Interviewer: The target is the GCN5 N-acetyltransferase from Legionella: MTFAQEFEPLDPKKHAIKEFDCGIDEMNKFMKKFAQKHAKQGISKTMVLTTNEYYSDKKEIAAYYTLSASTVKRKDIPSTSLPTYPIPVTMLARLAVDQKFQSKKLGTKSLIYALRHAMKLNDLGLSTHGLILDALDDNALKFYQKFDFFHPFPGNPLRLFVSMTELRKI

The starting binder is: MSPYEALLDAARRGDEEAYERASERLLEYARENGLYREFARKLRREIRSSDSEVRFDLLMMWMLIADAEHDAEEAR

Co-folded model of the target and the binder:
Amino acid sequence: MTFAQEFEPLDPKKHAIKEFDCGIDEMNKFMKKFAQKHAKQGISKTMVLTTNEYYSDKKEIAAYYTLSASTVKRKDIPSTSLPTYPIPVTMLARLAVDQKFQSKKLGTKSLIYALRHAMKLNDLGLSTHGLILDALDDNALKFYQKFDFFHPFPGNPLRLFVSMTELRKI
Amino acid sequence: MSPYEALLDAARRGDEEAYERASERLLEYARENGLYREFARKLRREIRSSDSEVRFDLLMMWMLIADAEHDAEEAR
């Protein structure tokens, strides 16, 4: 069993969405019922990492992340020089790893690819000041806080921010 | 070639398969020799001096080292 080298866009004709199980019902439900629907509606984009295993001619999904567009208030992020209107950001809306693969650092790999994706969008001309995410719970928060560049929002410690400037100089 | 030098070489050549093998070797070597912090520092310096393509690979390795270091500290 091997993992694919890259994340690719979710495609229900190629990927075994019904078999994905990260152990969290809400995240499983999103993959099964909403990820493709939201992509078709232009609301968010879900990227999957596959294995070389198959379920009924569809590739097994090891992990996924979901990006969307969002804004934040200047007062909620660490900066003194930004405009006072809503600041454009990329949102890492979801990140999940199938239970079978959670000991293999795929959460960290998925995060890295999501950050790369956000930076590539910025390089191609979609101006965003940074990336935000919402940790589902304290365990998810502990995972993200392993890395020293996320800054919690004032009054909402489960929401984290990192600027594009910080990402480029880590 | 050391595990660290092998990782840098693979990243600079854009050889994804060599990079994957080198990253696994470096992580194992750091675990076996207690060198997480040393490699994290070296990687951070290299990241700051690298172009965007090499930087991504080095950032990936740095984050994997940080994750592994955190897990090792939790076990103590």
């Amino acid at each position: 069993m091997t993992f694919a080298q890259e994340f690719e866009p979710l495609d229900p004709k190629k990927h075994a969405i019904k078999e994905f199980d990260c152990g969290i019902d809400e995240m499983n439900k999103f993959m099964k019922k909403f990820a493709q629907k939201h992509a078709k509606q232009g609301i968010s984009k879900t990227m999957v990492l596959t294995t070389n295993e198959y379920y009924s001619d569809k590739k097994e999904i090891a992990a996924y992340y979901t990006l969307s567009a969002s804004t934040v208030k200047r007062k909620d992020i660490p900066s003194t020089s930004l405009p006072t209107y809503p600041i454009p950001v990329t949102m890492l809306a979801r990140l999940a790893v199938d239970q079978k693969f959670q000991s293999k650092k795929l959460g960290t790999k998925s995060l890295i690819y999501a950050l790369r994706h956000a930076m590539k969008l910025n390089d191609l001309g979609l101006s965003t000041h940074g990336l935000i995410l919402d940790a589902l719970d304290d365990n998810a928060l502990k995972f993200y806080q392993k890395f020293d560049f996320f800054h919690p929002f004032p009054g909402n410690p489960l929401r984290l921010f990192v600027s594009m400037t910080e990402l480029r100089k880590i | 070639m050391s595990p660290y030098e092998a990782l840098l070489d693979a990243a600079r050549r854009g050889d994804e398969e060599a990079y994957e093998r080198a990253s696994e070797r470096l992580l194992e070597y750091a675990r076996e020799n207690g060198l997480y912090r040393e490699f994290a520092r070296k990687l951070r310096r290299e990241i700051r001096s690298s172009d965007s393509e090499v930087r991504f690979d080095l950032l990936m390795m740095w984050m994997l080292i940080a994750d592994a270091e955190h897990d090792a500290e939790e076990a103590r």

Designer: All structures and binding effects here are computed, not measured, and may be mistaken.

Interviewer: The first round puts Glu20His, Met60Phe and Trp62Gln into the binder. Beneficial, detrimental or neutral?

Designer: Strongly detrimental, by prediction. Originally, Glu20 in the binder's second helix forms a salt bridge with target Lys109. In its fourth helix, Met60 rests on target Ile112 and Tyr113, and Trp62 on Asp148, Phe149 and Ile170. The variant cannot be placed reliably, and no single substitution can be blamed. The start remains the working design.

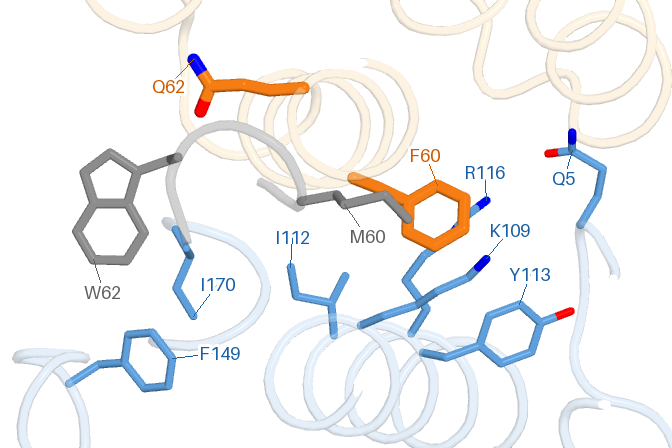
Met60Phe and Trp62Gln, old side chains gray and new ones orange, with target residues including Ile112, Tyr113 and Phe149 in blue. Only one of the repeated predictions is pictured each time, with dashes for its possible hydrogen bonds; some don't hold up in repeat predictions, and the text doesn't count them.

Interviewer: Is Phe56Asp tolerated without loss of affinity?

Designer: No, predicted affinity falls, so it is set aside. Phe56, in the fourth helix, covers target Ile112, Tyr113 and Arg116. A small, charged aspartate probably cannot replace that cover unaided, and the binding position becomes uncertain.

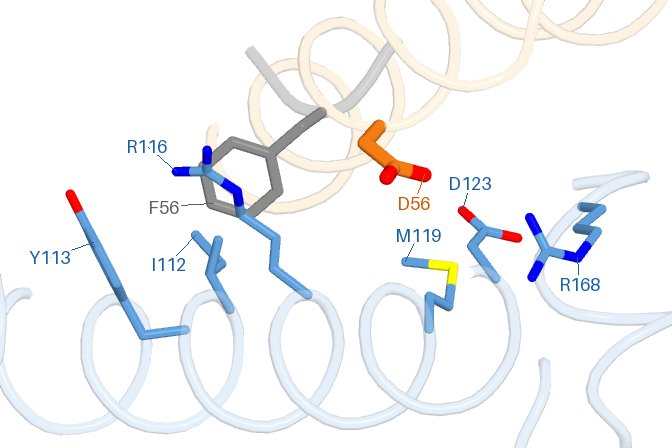
Phe56Asp with target Ile112, Tyr113 and Arg116.

Interviewer: Which way does affinity shift when Phe56Asp comes with Met60Thr and Leu64Phe?

Designer: Upward, in the prediction, and this becomes the working design. Asp56 lies against target Arg116. Thr60 gives up Tyr113 but keeps Ile112 and hydrogen-bonds to Arg116. Further along the helix, Leu64 touched only target Thr108, whereas Phe64 also reaches Lys109 and Ile112. Polar partners for the arginine and a ring beside the isoleucine plausibly complement each other. Evidently the aspartate's effect depends on its neighbors.

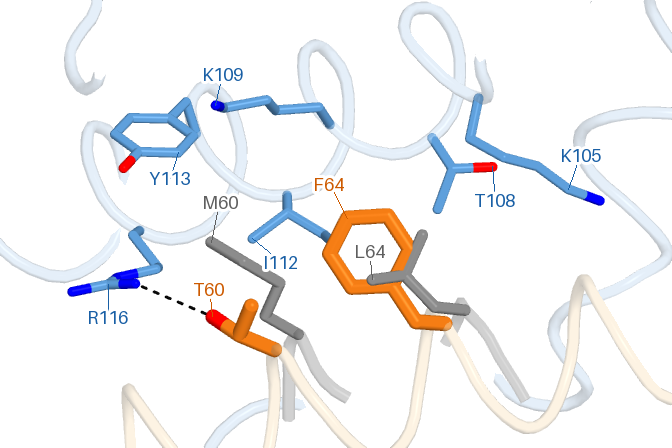
Leu64Phe and Met60Thr with target Thr108, Lys109, Ile112 and Arg116.

Interviewer: Is binding preserved with Leu59Phe?

Designer: Preserved and improved, the model says, so it stays. Leu59, also in the fourth helix, reached only target Ile170. The phenylalanine adds Ile112, Leu115, Arg116, Met119 and Leu167. It seems to fill a largely hydrophobic pocket that leucine left partly empty.

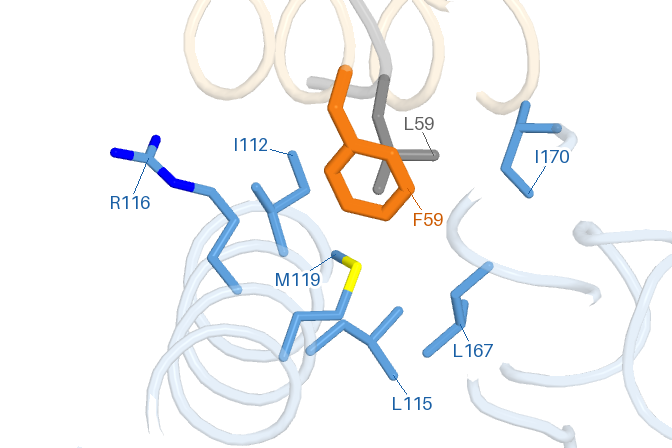
Leu59Phe with target Ile112, Leu115, Arg116, Met119, Leu167 and Ile170.

Interviewer: Do Glu16Arg and Trp62Tyr raise binding?

Designer: They do, by prediction, and both join the working design. Glu16, in the second helix, only grazed target Gln5, and Arg16 has no lasting partner. Tyr62 keeps target Ile170 but loses the tryptophan's contact with Phe149. These contacts don't explain the gain, and either substitution could be responsible.

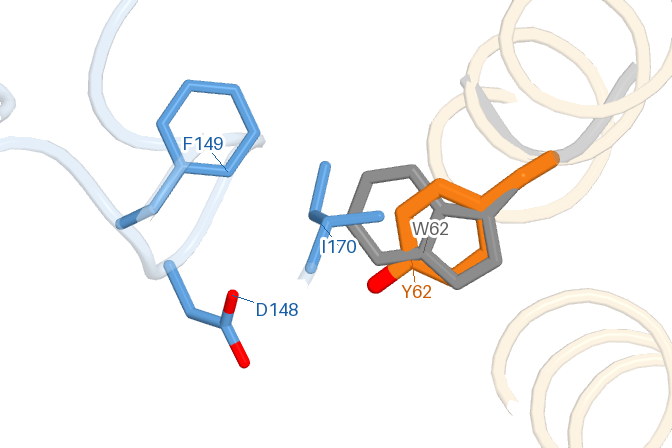
Trp62Tyr with target Asp148, Phe149 and Ile170.

Interviewer: How would you label Leu7Phe, Glu53Gln and Glu69His together?

Designer: Neutral, as computed, and they are dropped. Position 7 is in the first helix and the others are in the fourth, but none holds onto the target before or after.

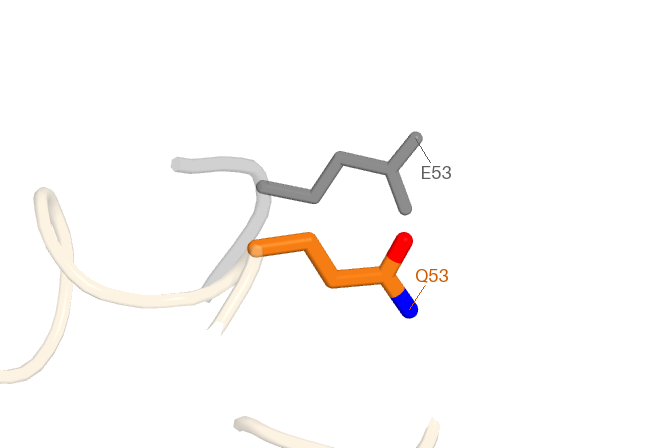
Glu53Gln, with no target residue near enough to draw.

Interviewer: Are Arg55Asp and His70Glu tolerated?

Designer: No, predicted affinity drops sharply, and the working design stands. Both sit in the fourth helix. Arg55 lay near the like-charged target Arg168, while Asp55 has no regular partner. Glu70 leans on target Lys146 as histidine did. Acids might seem suited to those basic neighbors, yet neither forms a salt bridge. Binder Asp67 stops nestling against target Lys105, but the contacts hardly explain so large a loss.

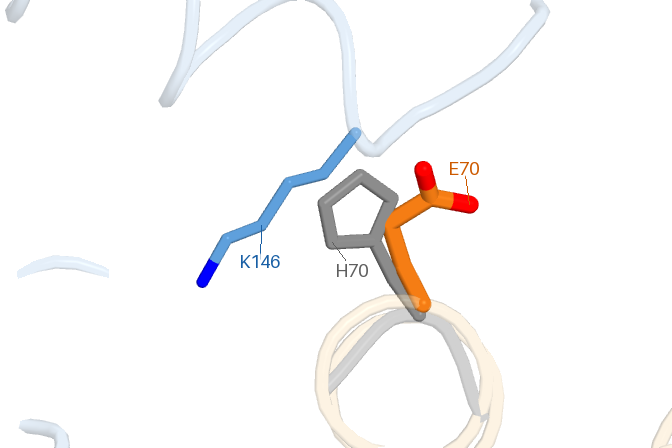
His70Glu with target Lys146.

Interviewer: Which way do Asn33Arg, Ser49Ala and Asp57Leu move affinity?

Designer: Neither way appreciably, in the model, so none is kept. These positions, in the second, third and fourth helices, lack stable target contacts in both versions. A salt bridge appears between binder Arg16 and target Glu6, without evident benefit.

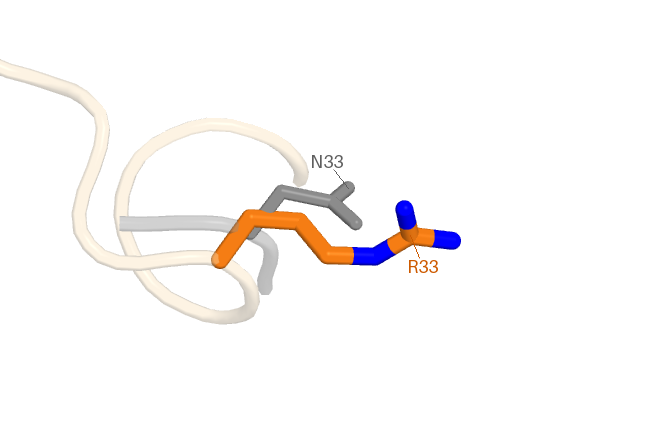
Asn33Arg, with no target residue in drawing range.

Interviewer: Is binding preserved with Leu7Phe alone?

Designer: Essentially preserved, by prediction, and we keep leucine. Neither side chain engages the target. Elsewhere, binder Asp71 swaps target Lys105 for Lys104 as a salt-bridge partner, among small shifts with no apparent net effect.

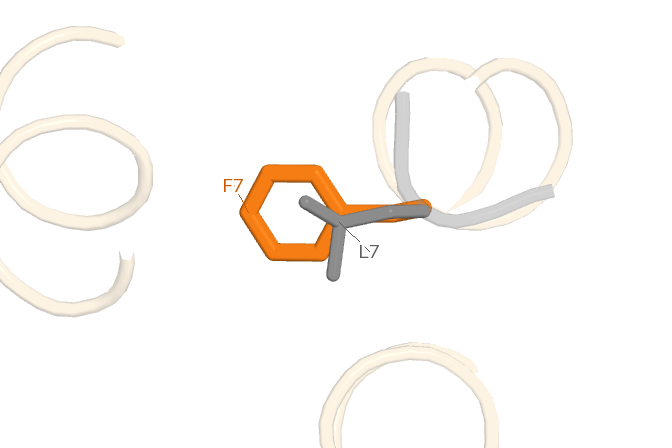
Leu7Phe, with no target residue close enough to show.

Interviewer: Does Arg25Ala raise binding?

Designer: It doesn't; computed binding is flat, so Arg25 stays. This second-helix position has no persistent target contact either way, so trimming it presumably costs the interface nothing.

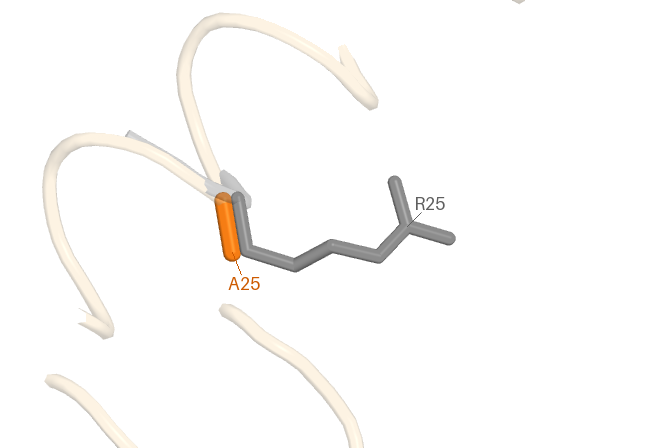
Arg25Ala, with no target residue near enough to draw.

Interviewer: What label fits Arg41Glu with Glu53Gln?

Designer: Neutral is the prediction, and neither carries forward. One reverses a charge in the third helix and the other removes one in the fourth, both without a steady target partner before or after.

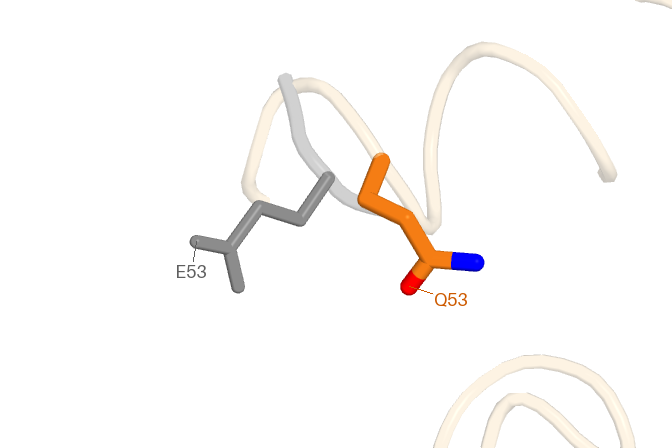
Glu53Gln, with no target residue in drawing range.

Interviewer: Does the binder tolerate Glu20Ala, Arg48Glu and Phe59Val?

Designer: No, modelled affinity falls steeply, and they are discarded. Ala20 loses the glutamate's hydrogen bond to target Gln5. In the third helix, Arg48 donated a hydrogen bond to the backbone of target Lys169, which Glu48 merely brushes. Val59 just skims Ile170, vacating the pocket that phenylalanine filled. That loss fits the earlier gain from Leu59Phe, though the other substitutions may contribute.

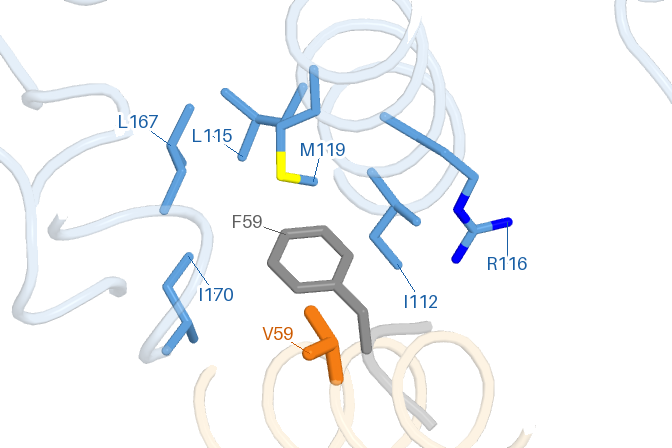
Phe59Val with target Ile112, Leu115, Met119 and Ile170.

Interviewer: Where does affinity go with Phe59Thr, Phe64Trp and Asp67Ser?

Designer: Far downward, by prediction, so the working design holds. No dependable binding position emerges, leaving only inference. Threonine is small and polar for the Phe59 pocket, and tryptophan may crowd the Phe64 site. Asp67, in the fourth helix, forms salt bridges with target Lys105 and Lys146 and a hydrogen bond with Thr108; uncharged serine cannot replace those bridges.

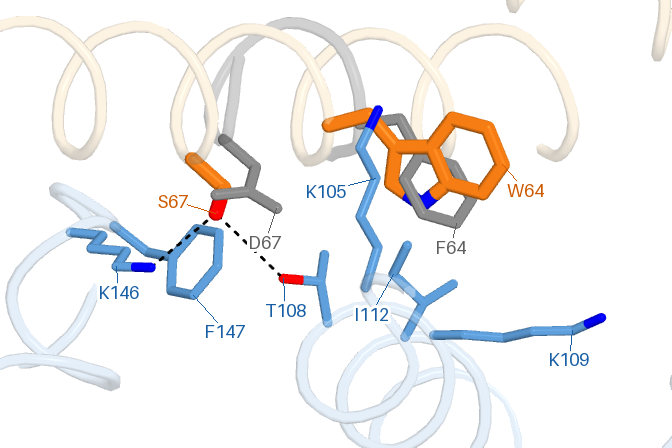
Asp67Ser and Phe64Trp with target Lys105, Thr108, Ile112 and Lys146.

Interviewer: Is binding preserved with Asp56Phe, Thr60Glu and Tyr62Trp?

Designer: No, it is predicted to weaken greatly, and none is adopted. Phe56 regains target Ile112 but forfeits the salt bridge Asp56 now makes with Arg116. Glu60 still touches Ile112 but lacks threonine's hydrogen bond to Arg116. Trp62 recovers Phe149, while binder Phe59 slips away from Ile112 and Arg116. Losing the arrangement around that arginine is a plausible cause, though not an isolated one.

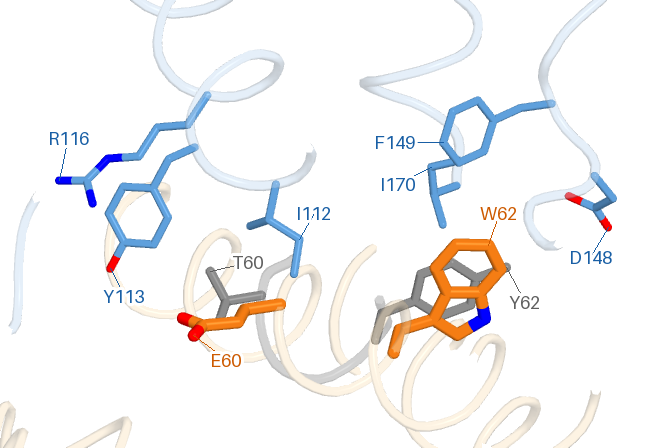
Tyr62Trp and Thr60Glu with target Ile112, Arg116, Phe149 and Ile170.

Interviewer: Do Arg25Ala and Asn33Arg together raise binding?

Designer: They don't; expected binding is level, and both are left out. These second-helix positions stay clear of sustained target contact. Binder Arg44 gains a hydrogen bond to the backbone of target Ile170, to no evident advantage.

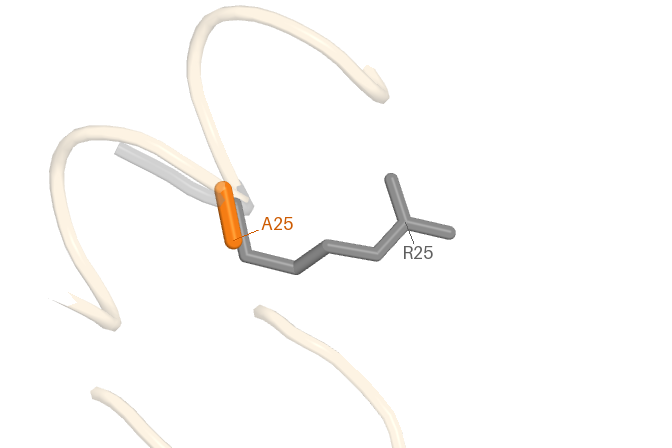
Arg25Ala, with no target residue close enough to show.

Interviewer: And Glu20Arg, Met63Gln and Asp71Phe: beneficial, detrimental or neutral?

Designer: Severely detrimental, as modelled, and they are not kept. Glu20 hydrogen-bonded to target Gln5. In the fourth helix, Met63 nestled among target Leu111, Ile112, Phe147 and Phe149, and Asp71 paired with Lys105 and Lys146. The variant has no trustworthy placement. Polar glutamine in a greasy site and an uncharged ring beside lysines could each hurt, but their effects cannot be separated.

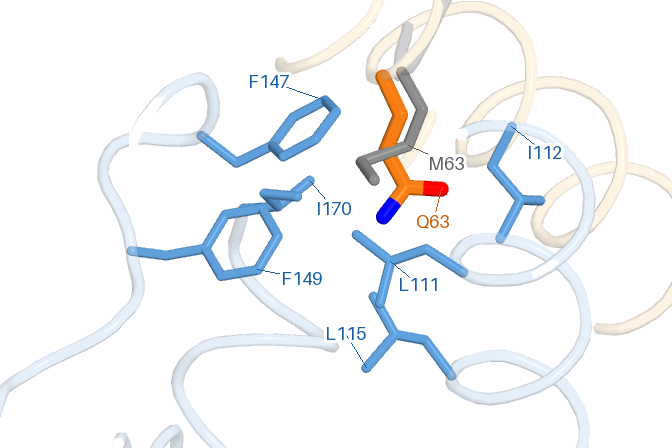
Met63Gln, with the variant laid onto the working design's pose, beside target Leu111, Ile112, Phe147 and Phe149.

Interviewer: Which design is best overall?

Designer: The one carrying Glu16Arg, Phe56Asp, Leu59Phe, Met60Thr, Trp62Tyr and Leu64Phe. It is predicted to bind far better than the start, with a confidently modelled interface.

Its sequence is: MSPYEALLDAARRGDREAYERASERLLEYARENGLYREFARKLRREIRSSDSEVRDDLFTMYMFIADAEHDAEEAR

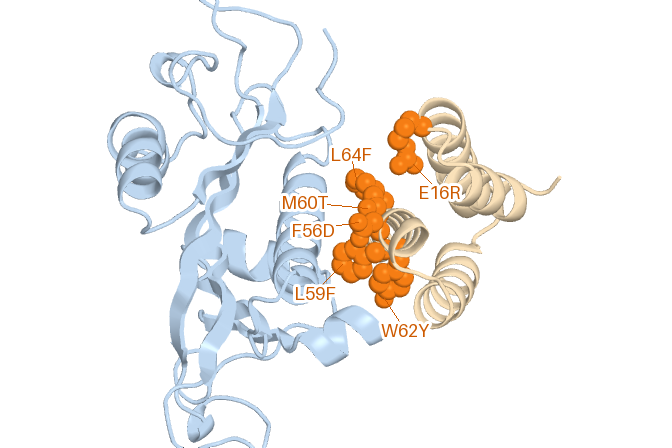
The whole final complex, target pale blue and binder pale orange, with side chains that differ from the start as orange spheres.

Interviewer: What does this target want from a binder?

Designer: The predictions favor a fourth helix that combines hydrophobic packing with well-placed polar groups. The clearest preference is phenylalanine at binder position 59, in the pocket lined by target Ile112, Leu115, Met119 and Ile170. Binder Met63 and Phe64 extend the nonpolar cover over Ile112, and Tyr62 rests on Ile170. Binder Asp56 and Thr60 suit target Arg116, while acidic Asp67 and Asp71 suit Lys105 and Lys146. Apart from Phe59, that support comes from combined substitutions and modelled contacts.

The predictions argue against small side chains at 59, polar ones at 63, removing the acids at 67 and 71, and introducing Asp56 without its companions. They also caution against adding acids at 55 and 70 just because positive charges are nearby. Substitutions confined to positions away from the interface leave predicted binding about where it was.